The target is Bis(5'-adenosyl)-triphosphatase from Chlorophyta, and the binder is a 72-residue minibinder.

Target sequence: MDKTVLVGREAVDRLFGPWTISRNEVFAESPLSFAFVNLKPVVPGHVLVAPKRVVKRFSSLTNDEVADLWQLAKVVGHGLESSAHDLFPDASRSRKPEYSLTLCIQDGPQAGQTVPHVHIHVLPRKEGDFENNDQVYDEIDDGEKGLTKQLDDESRRERTREEMAEEAGRFRALFYD
Starting binder sequence: GEDEAREALIKLAQAGLKDIDDYEMNIKYEPTDDGEDEPVGYIKVSKENYEEFKKLIEENPDYKNIKVEILQ

Folding the sequences together gives this model.
């Protein structure tokens, strides 16, 4: 795994639009970007990668930010996909499933963006995870619609902060061993 | 510290930004008279919103570490 984009994590919370992401939920950083666990993962290992600067639209990123963001997404996605059998065991299968990645940005409100901050969805995809592959895009859109409510109201969170911190800790071991 | 700058930026953005307006936020470390860098929150807003945000920041000491700039 090529980890040259990674830098040591700073002991600070991060901006995600007009909200805070706890440092305990961040599991990897590059010079200009950070990766954090998702409040409402569509599949096991569904994480987010965002620039440290709060920028609403993809076209407003600098060239260095574009390169940095996608390099971090590349490292994160490869690490999660390559370790998925150990991270997300599935005893219901007689053999190890093949994995792939979905990587996407919903750039702007008409594409489904709800938090006004560029972020890449990274999803480890496994053989047969959806009956119809296009269903994953409906699930991403549904998760995005609920994201602002969960960020605003902790009583409506899909997962506890402790669960998210534990998941982030497991992912850190892949990138900072 | 940086937590204070971040929380101030968040409060300011939630109070003043409209859904369709473009904006940016960042935290930068800048030198002080004592030689230690301190975190400064930056918010960039449209030209038409600039004077409103500047007034909000100047009138409230909770925003002392926040600077407003105009988006290009």
């Amino acid at each position: 795994m090529d980890k040259t984009v990674l830098v040591g994590r700073e002991a600070v919370d991060r901006l995600f639009g007009p909200w805070t992401i706890s440092r305990n939920e961040v599991f990897a950083e590059s010079p200009l970007s950070f990766a954090f666990v998702n409040l409402k993962p569509v599949v096991p290992g569904h994480v987010l990668v965002a620039p440290k600067r709060v920028v609403k639209r993809f076209s407003s990123l600098t060239n260095d930010e574009v390169a940095d963001l996608w390099q971090l997404a590349k490292v994160v996605g490869h690490g999660l996909e390559s370790s998925a059998h150990d991270l997300f065991p599935d005893a219901s299968r007689s053999r190890k499933p093949e994995y792939s990645l979905t990587l996407c940005i919903q750039d702007g409100p008409q594409a489904g963006q709800t938090v006004p901050h560029v972020h890449i969805h990274v999803l480890p995809r496994k053989e047969g995870d959806f009956e119809n592959n296009d269903q994953v895009y409906d699930e991403i859109d549904d998760g995005e619609k609920g994201l602002t409510k969960q960020l605003d109201d902790e009583s409506r969170r899909e997962r506890t902060r402790e669960e998210m911190a534990e998941e982030a800790g497991r992912f850190r071991a892949l990138f900072y061993d | 510290g940086e937590d204070e700058a971040r929380e101030a930026l968040i409060k300011l953005a939630q109070a003043g930004l409209k859904d369709i307006d473009d904006y940016e936020m960042n935290i930068k470390y800048e030198p002080t008279d004592d030689g230690e860098d301190e975190p400064v929150g930056y918010i960039k807003v449209s030209k038409e919103n600039y004077e409103e945000f500047k007034k909000l920041i100047e009138e409230n000491p909770d925003y002392k570490n926040i600077k407003v700039e105009i988006l290009q």

Every structure described here was modelled, and every effect on binding was predicted from those models; nothing was measured.

## Variant 1: Arg6Ile

The first mutation, Arg6Ile, fell on the binder's first helix, and predicted affinity rose. In the starting design, Arg6 formed a salt bridge with target Asp13, hydrogen-bonded to target Thr20, and lay against Asp13 and Leu15. Ile6 gave up both polar interactions and rested on target Val12 and Leu15 instead. Nearby, binder Asp3 gained contact with Val12 and binder Lys18 with Pro18 and Trp19, while binder Ile10 lost Pro18. A plausible reading is that an uncharged side chain suits Val12 and Leu15 better than arginine does, enough to repay the lost salt bridge. Ile6 was carried forward into the reference.

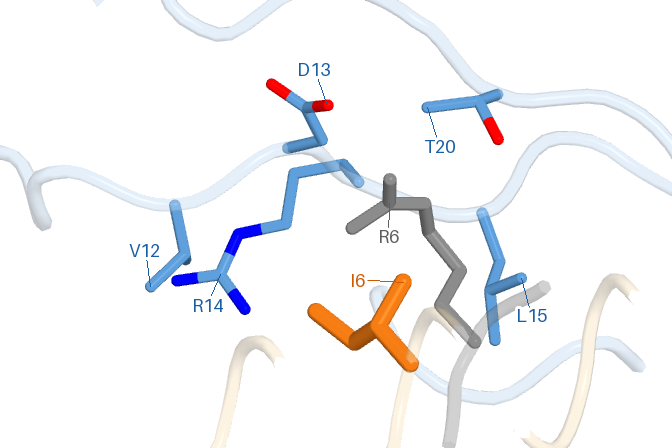
Close-up of Arg6Ile, with the old side chain in gray, the new one in orange and target residues Val12, Asp13, Arg14, Leu15 and Thr20 in blue. In every panel, a dashed line is a polar contact in that particular model; some don't hold up in repeat predictions, and the text doesn't count them.

## Variant 2: Tyr23Ile + Glu24Tyr + Asn26Lys

Tyr23Ile, Glu24Tyr and Asn26Lys changed the loop after the helix and the start of the first strand together. The combination was strongly disfavored by the calculation, and the reference stood. There, Tyr23 lay against target Val54 and Pro116, Glu24 made a salt bridge with target Arg53 while touching Val55, and Asn26 also rested on Arg53. The variant was not placed on the target with any confidence, so its new contacts cannot be read. Replacing the negative charge at position 24 and adding a positive one at position 26 probably suited Arg53 poorly, but the three mutations cannot be separated.

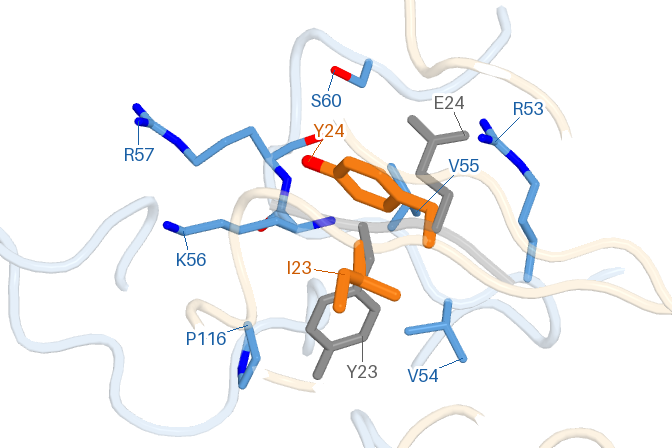
Close-up of Tyr23Ile and Glu24Tyr, laid onto the earlier design's pose, with target residues Arg53, Val54, Val55, Lys56, Arg57, Ser60 and Pro116.

## Variant 3: Glu2Tyr

Glu2Tyr, near the start of the first helix, was favored by the calculation. Glu2 had touched target Val12 and formed a salt bridge with target Arg14, but it also sat close to target Glu10, a residue of the same charge. Tyr2 kept the contact with Val12 and hydrogen-bonded to Arg14 and to the backbone of Asp13. Binder Asp3 gained a salt bridge with target Arg23 and Ile6 touched Arg14 and Thr20, while Asp3 lost Val12 and Tyr23 lost Val54. Tyrosine may do better here because it removes a negative charge from beside Glu10 and still offers both an aromatic ring and a polar group. Tyr2 joined Ile6 in the reference.

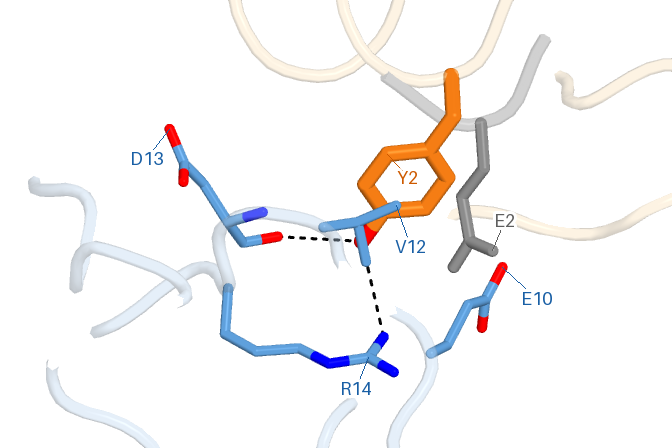
Close-up of Glu2Tyr, with target residues Glu10, Val12, Asp13 and Arg14.

## Variant 4: Ala13Gly + Ala15Ile + Asp21Ile

Ala13Gly and Ala15Ile lie in the first helix, and Asp21Ile in the loop that follows it. Together they improved predicted binding. The mutated residues themselves explain little: position 13 went from resting on target Pro18 to only grazing it, position 15 had no steady contact before or after, and position 21 lost a marginal touch on target Lys56. The gains came from unchanged neighbors, with binder Leu9 reaching Leu15, Gln14 settling against Pro18 and Leu17 against Trp19. In exchange, Ile6 lost Asp13 and Thr20, and Ile10 lost Leu15. The helix may have shifted slightly, but no single mutation can be credited. All three were carried forward.

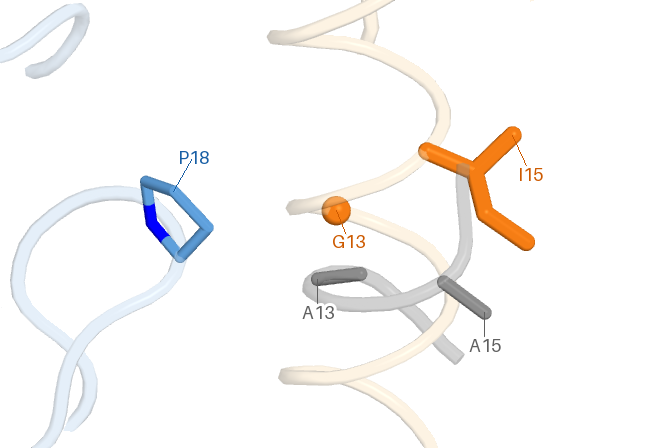
Close-up of Ala13Gly and Ala15Ile, with target residue Pro18.

## Variant 5: Met25Gln

Met25Gln, on the first strand, was predicted to be severely damaging, so methionine stayed. In the reference, Met25 paired backbone to backbone with target Val54 through a hydrogen bond, and its side chain lay against the same valine. With glutamine, the model no longer gave a dependable placement of the binder. The backbone hydrogen bond does not belong to the side chain, so the likelier source of trouble is a poorer match between the new side chain and Val54.

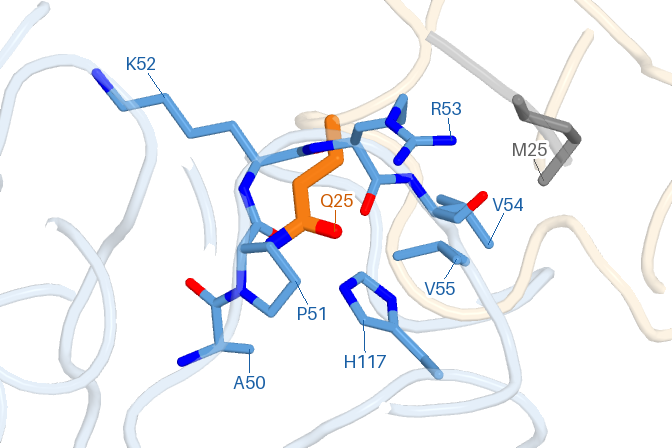
Close-up of Met25Gln, laid onto the earlier design's pose, with target residues Ala50, Pro51, Lys52, Arg53, Val54, Val55 and His117.

## Variant 6: Tyr2Glu + Met25Phe + Asn26Ser

This variant returned position 2 to its original residue with Tyr2Glu and altered the strand with Met25Phe and Asn26Ser. Predicted affinity fell sharply, and none of the three was kept. At stake were Tyr2's contact with target Val12 and its hydrogen bonds to Arg14 and the Asp13 backbone, Met25's packing on Val54, and Asn26's contact with Arg53. The binder's position was too uncertain to show which of these failed. Phenylalanine is apolar like methionine but bulkier and aromatic, so a mismatch at Val54 is possible, though unproven in this company.

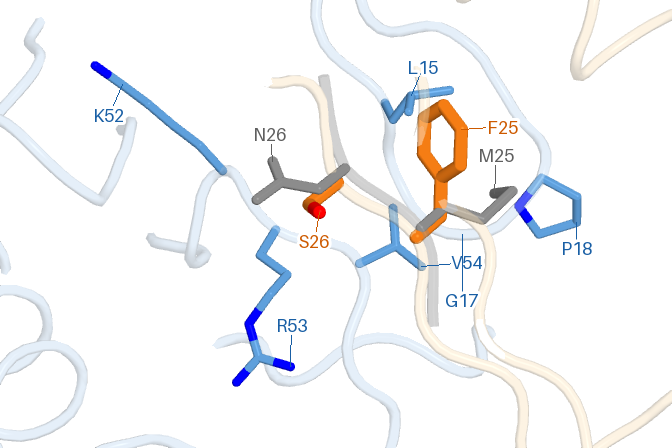
Close-up of Met25Phe and Asn26Ser, laid onto the earlier design's pose, with target residues Leu15, Gly17, Pro18, Lys52, Arg53 and Val54.

## Variant 7: Tyr2Glu + Ile6Arg + Ile21Asp

Tyr2Glu, Ile6Arg and Ile21Asp put three positions back to their starting residues, and predicted binding was reduced, though not drastically. This time the complex was modelled with confidence. Glu2 kept only its contact with target Val12, losing the hydrogen bonds Tyr2 had made. Arg6 hydrogen-bonded to the backbone of target Asp13 and rested on Asp13 and Leu15, but the original salt bridge did not return. Position 21 again had no steady contact. Elsewhere, Ile10 gained Leu15 and Thr20, while Leu9 lost Leu15 and Tyr29 lost its hydrogen bond to target Glu10. The result agrees with the earlier gains from Tyr2 and Ile6, without dividing the loss between them. The reference was unchanged.

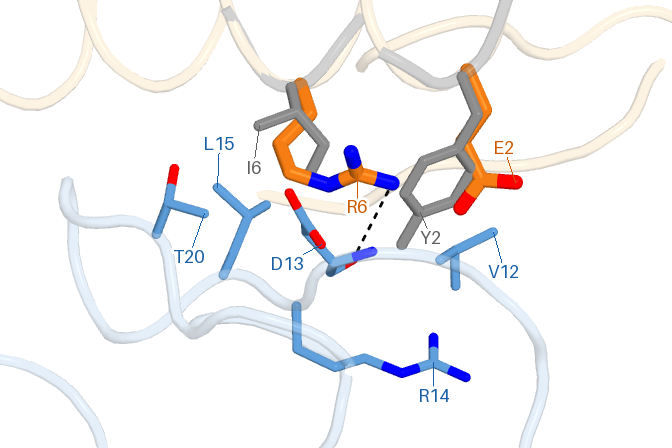
Close-up of Ile6Arg and Tyr2Glu, with target residues Val12, Asp13, Arg14, Leu15 and Thr20.

## Variant 8: Ile6Arg + Met25Phe + Asn26Ser

Ile6Arg on the helix was combined with Met25Phe and Asn26Ser on the strand. The calculation disfavored the set heavily, and the reference was retained. Ile6 had been resting on target Leu15, Met25 on Val54 and Asn26 on Arg53; afterwards no reliable interface remained to compare. Since arginine at position 6 had just appeared in a confidently modelled complex, the strand mutations are the likelier cause of the collapse, although phenylalanine and serine cannot be told apart here.

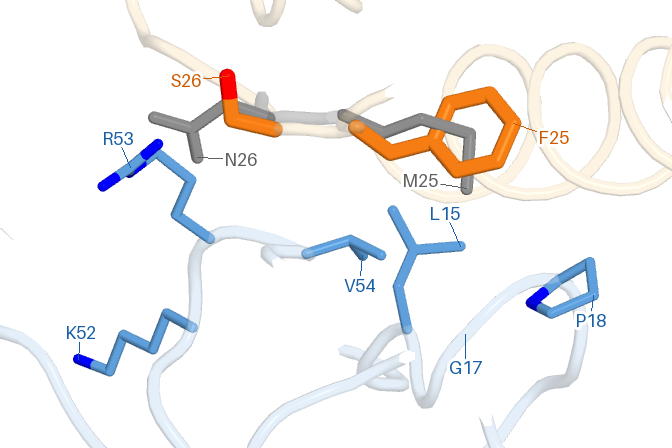
Close-up of Met25Phe and Asn26Ser, laid onto the earlier design's pose, with target residues Leu15, Gly17, Pro18, Lys52, Arg53 and Val54.

## Variant 9: Ile6Arg + Ile10Phe + Met25Ile

Here Ile6Arg and Ile10Phe changed the helix while Met25Ile changed the strand. The set was predicted to be highly damaging and was dropped. In the reference, Ile10 lay against target Pro18 and Trp19, Ile6 against Leu15, and Met25 against Val54. The model could not settle on a credible arrangement for the variant. Isoleucine at position 25 is still apolar, so if that mutation contributed, greasiness alone is not enough beside Val54 and side-chain shape may matter too. The larger ring at position 10 is an equally open suspect.

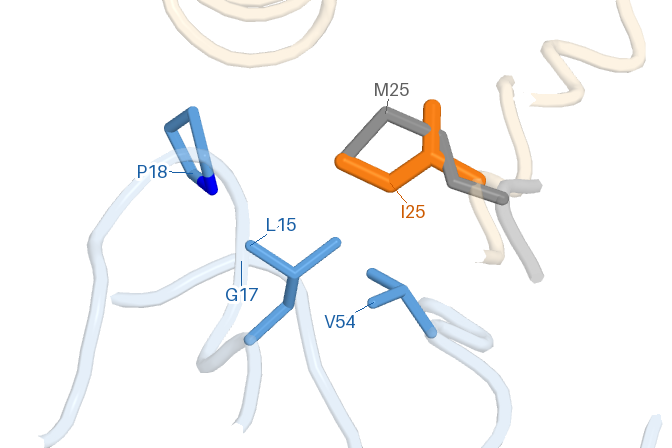
Close-up of Met25Ile, with target residues Leu15, Gly17, Pro18 and Val54.

## Variant 10: Gly13Phe + Met25Leu + Asn26Tyr

Gly13Phe placed a large ring on the helix, while Met25Leu and Asn26Tyr altered the strand. Predicted binding was greatly reduced, and the reference held. Gly13 had only grazed target Pro18, whereas Met25 and Asn26 rested on Val54 and Arg53. No trustworthy pose emerged to show what replaced those contacts. Bulk at positions 13 and 26 may have been hard to accommodate, but leucine at position 25 changed at the same time, so the cause stays open.

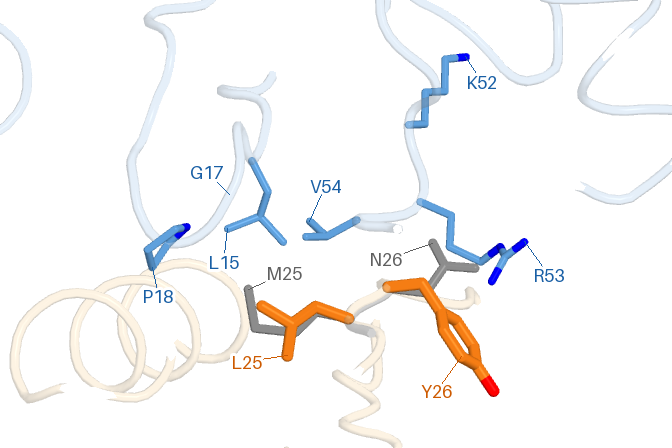
Close-up of Met25Leu and Asn26Tyr, laid onto the earlier design's pose, with target residues Leu15, Gly17, Pro18, Lys52, Arg53 and Val54.

## Variant 11: Glu24Ser

Glu24Ser, a lone mutation on the first strand, caused a large fall in predicted affinity, and glutamate was kept. Glu24 formed a salt bridge with target Arg53 and touched Val55. Serine is both shorter and uncharged, so it cannot form that salt bridge and probably reaches less of Val55. The modelled interface was no longer dependable. Either the lost charge or the lost length could be responsible.

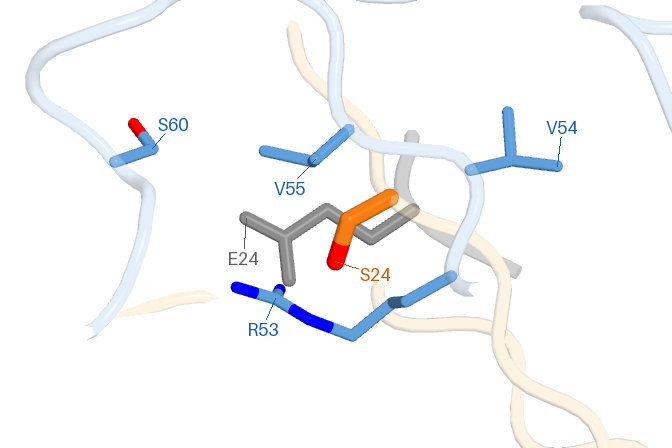
Close-up of Glu24Ser, laid onto the earlier design's pose, with target residues Arg53, Val54, Val55 and Ser60.

## Variant 12: Glu24Gln

Glu24Gln changed the same position but nearly preserved the side chain's size. The calculation still disfavored it strongly, and it was not adopted. Glutamine could in principle remain near target Arg53 and Val55, yet it carries no negative charge for a salt bridge with Arg53, and confidence in the binder's placement was lost. Because size hardly changed, the charge itself appears to be what matters at this position.

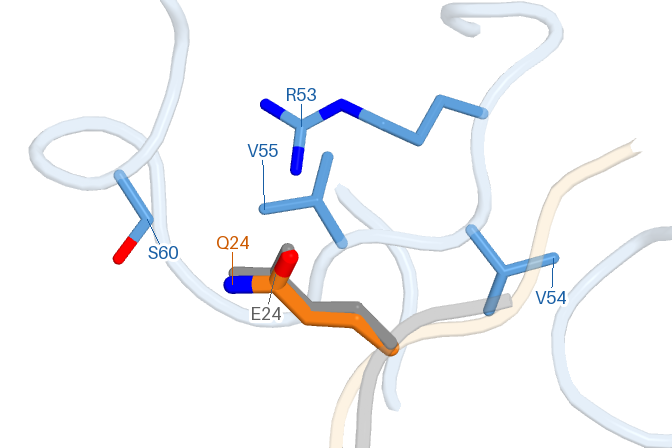
Close-up of Glu24Gln, laid onto the earlier design's pose, with target residues Arg53, Val54, Val55 and Ser60.

## Variant 13: Leu17Met

Leu17Met exchanged one apolar side chain for another of similar size late in the first helix. It was nonetheless predicted to be severely damaging, and leucine stayed. Leu17 rested on three target residues, Pro18, Trp19 and Pro116, making it one of the helix's broader contacts. The methionine variant had no confident placement from which to read replacements. Polarity and charge cannot account for this result; a dependence on leucine's branched shape is possible, but the contacts do not establish it.

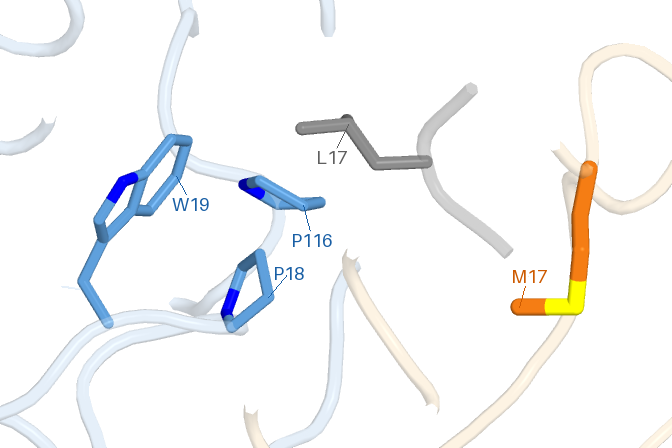
Close-up of Leu17Met, laid onto the earlier design's pose, with target residues Pro18, Trp19 and Pro116.

## Variant 14: Ile6Thr

Ile6Thr returned to the helix position altered first, and predicted binding was essentially unchanged. Thr6 still lay against target Leu15. Around it, Ile10 gained Thr20 and Asp3 hydrogen-bonded to the backbone of target Asp13, though that placed two negative charges close together, and Tyr2 lost its own hydrogen bond to the same backbone. These shifts may roughly cancel. Threonine is uncharged like isoleucine, so the site seems to accept some polarity. With no advantage predicted, Ile6 remained in the reference.

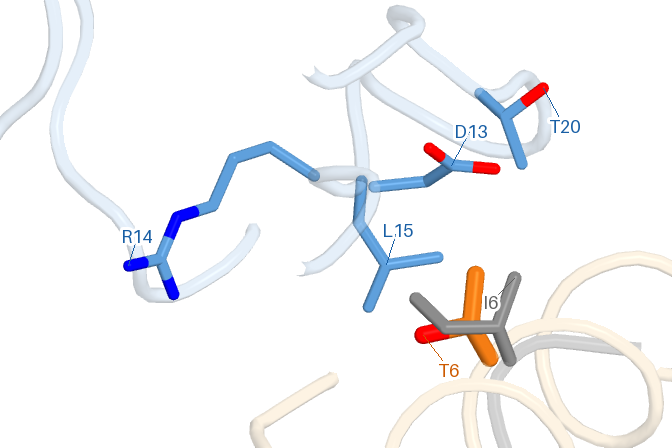
Close-up of Ile6Thr, with target residues Asp13, Arg14, Leu15 and Thr20.

## Variant 15: Asn26Asp

Asn26Asp introduced a negative charge on the first strand and was predicted to be tolerated, with no real change in affinity. Asp26 stayed against target Arg53, just as Asn26 had, and Ile10 gained a contact with Thr20. Opposite charges might have been expected to help, but no salt bridge appeared in the model, which may be why there was no gain. Asparagine was kept.

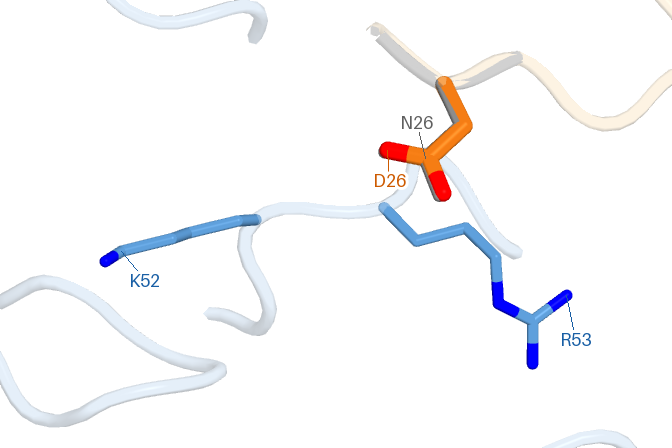
Close-up of Asn26Asp, with target residues Lys52 and Arg53.

## Variant 16: Met25Tyr

Met25Tyr, again a single mutation at the strand position facing target Val54, brought a steep drop in predicted affinity. The reference kept methionine, with its packing on Val54 and the backbone hydrogen bond alongside. Tyrosine is larger, aromatic and partly polar, and any of these differences could spoil the fit against Val54. The model offered no firm interface with which to choose among them.

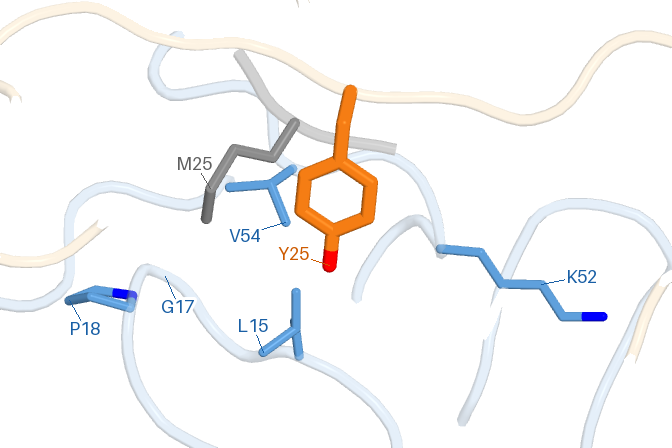
Close-up of Met25Tyr, with target residues Leu15, Gly17, Pro18, Lys52 and Val54.

## Variant 17: Gln14Asn + Met25Arg + Tyr29Arg

Gln14Asn shortened a helix side chain, while Met25Arg and Tyr29Arg put two positive charges on the first strand. Together they were very strongly disfavored by the calculation, and none was carried forward. Gln14 had hydrogen-bonded to the backbone of target Pro18 and rested on that residue; Met25 had covered Val54; Tyr29 had hydrogen-bonded to target Glu10 and lain against it. No secure pose survived. A charged arginine in place of Met25 is a poor match for apolar Val54, but the other two mutations may have contributed as well.

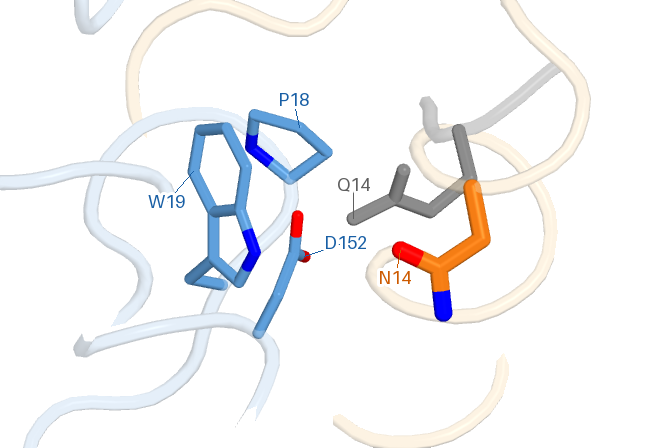
Close-up of Gln14Asn, laid onto the earlier design's pose, with target residues Pro18, Trp19 and Asp152.

## The final design

The best design overall was the reference established by the fourth variant. It carries Glu2Tyr, Arg6Ile, Ala13Gly, Ala15Ile and Asp21Ile, and its predicted binding is much improved over the starting design.

Final binder sequence: GYDEAIEALIKLGQIGLKDIIDYEMNIKYEPTDDGEDEPVGYIKVSKENYEEFKKLIEENPDYKNIKVEILQ

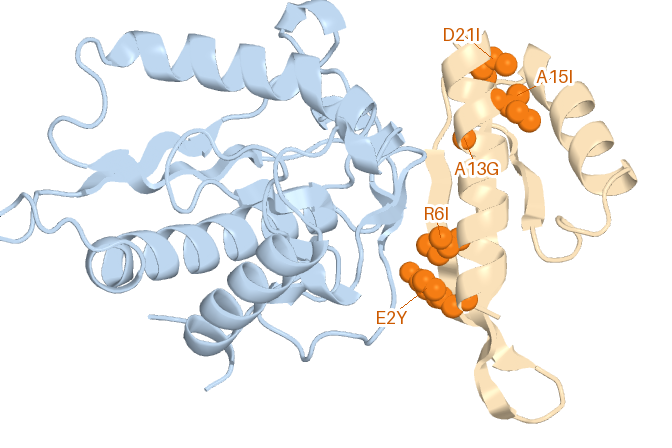
The whole final complex, with the target in pale blue, the binder in pale orange and the side chains that differ from the start as orange spheres.

## What this target wants from a binder

The predictions favor a binder that presents two surfaces: a largely apolar helix against target Val12, Leu15, Pro18 and Trp19, and a strand alongside Arg53, Val54 and Val55.

On the helix, position 2 favors tyrosine, which touches Val12 and hydrogen-bonds around Asp13 and Arg14; glutamate there sits near Glu10. Position 6 favors a modest uncharged side chain, with isoleucine and threonine predicted to be equivalent and arginine worse in the starting context. Leu9, Ile10 and Leu17 supply apolar contact, and Leu17 did not accept even methionine. Gln14 adds a hydrogen bond to the Pro18 backbone, though its importance was never tested alone. The benefit of Gly13, Ile15 and Ile21 belongs to the group, not to any one of them.

On the strand, position 24 needs a negative charge to meet Arg53, since serine and glutamine each failed alone in the calculations. Position 25 favors methionine against Val54: glutamine and tyrosine were each strongly disfavored alone, and phenylalanine, isoleucine, leucine and arginine appeared only in combinations that fared just as badly. Position 26 tolerates asparagine or aspartate beside Arg53, while larger or positively charged replacements were tried only in failing groups. Tyr29 contacts Glu10, and Asp22 pairs with Lys56 in the final model; neither was tested on its own.

The predictions therefore advise against removing the charge at position 24, replacing Met25 or Leu17 even with seemingly similar residues, or placing a negative charge beside Glu10. The safer places to explore are positions 6 and 26, where small changes were predicted to cost little.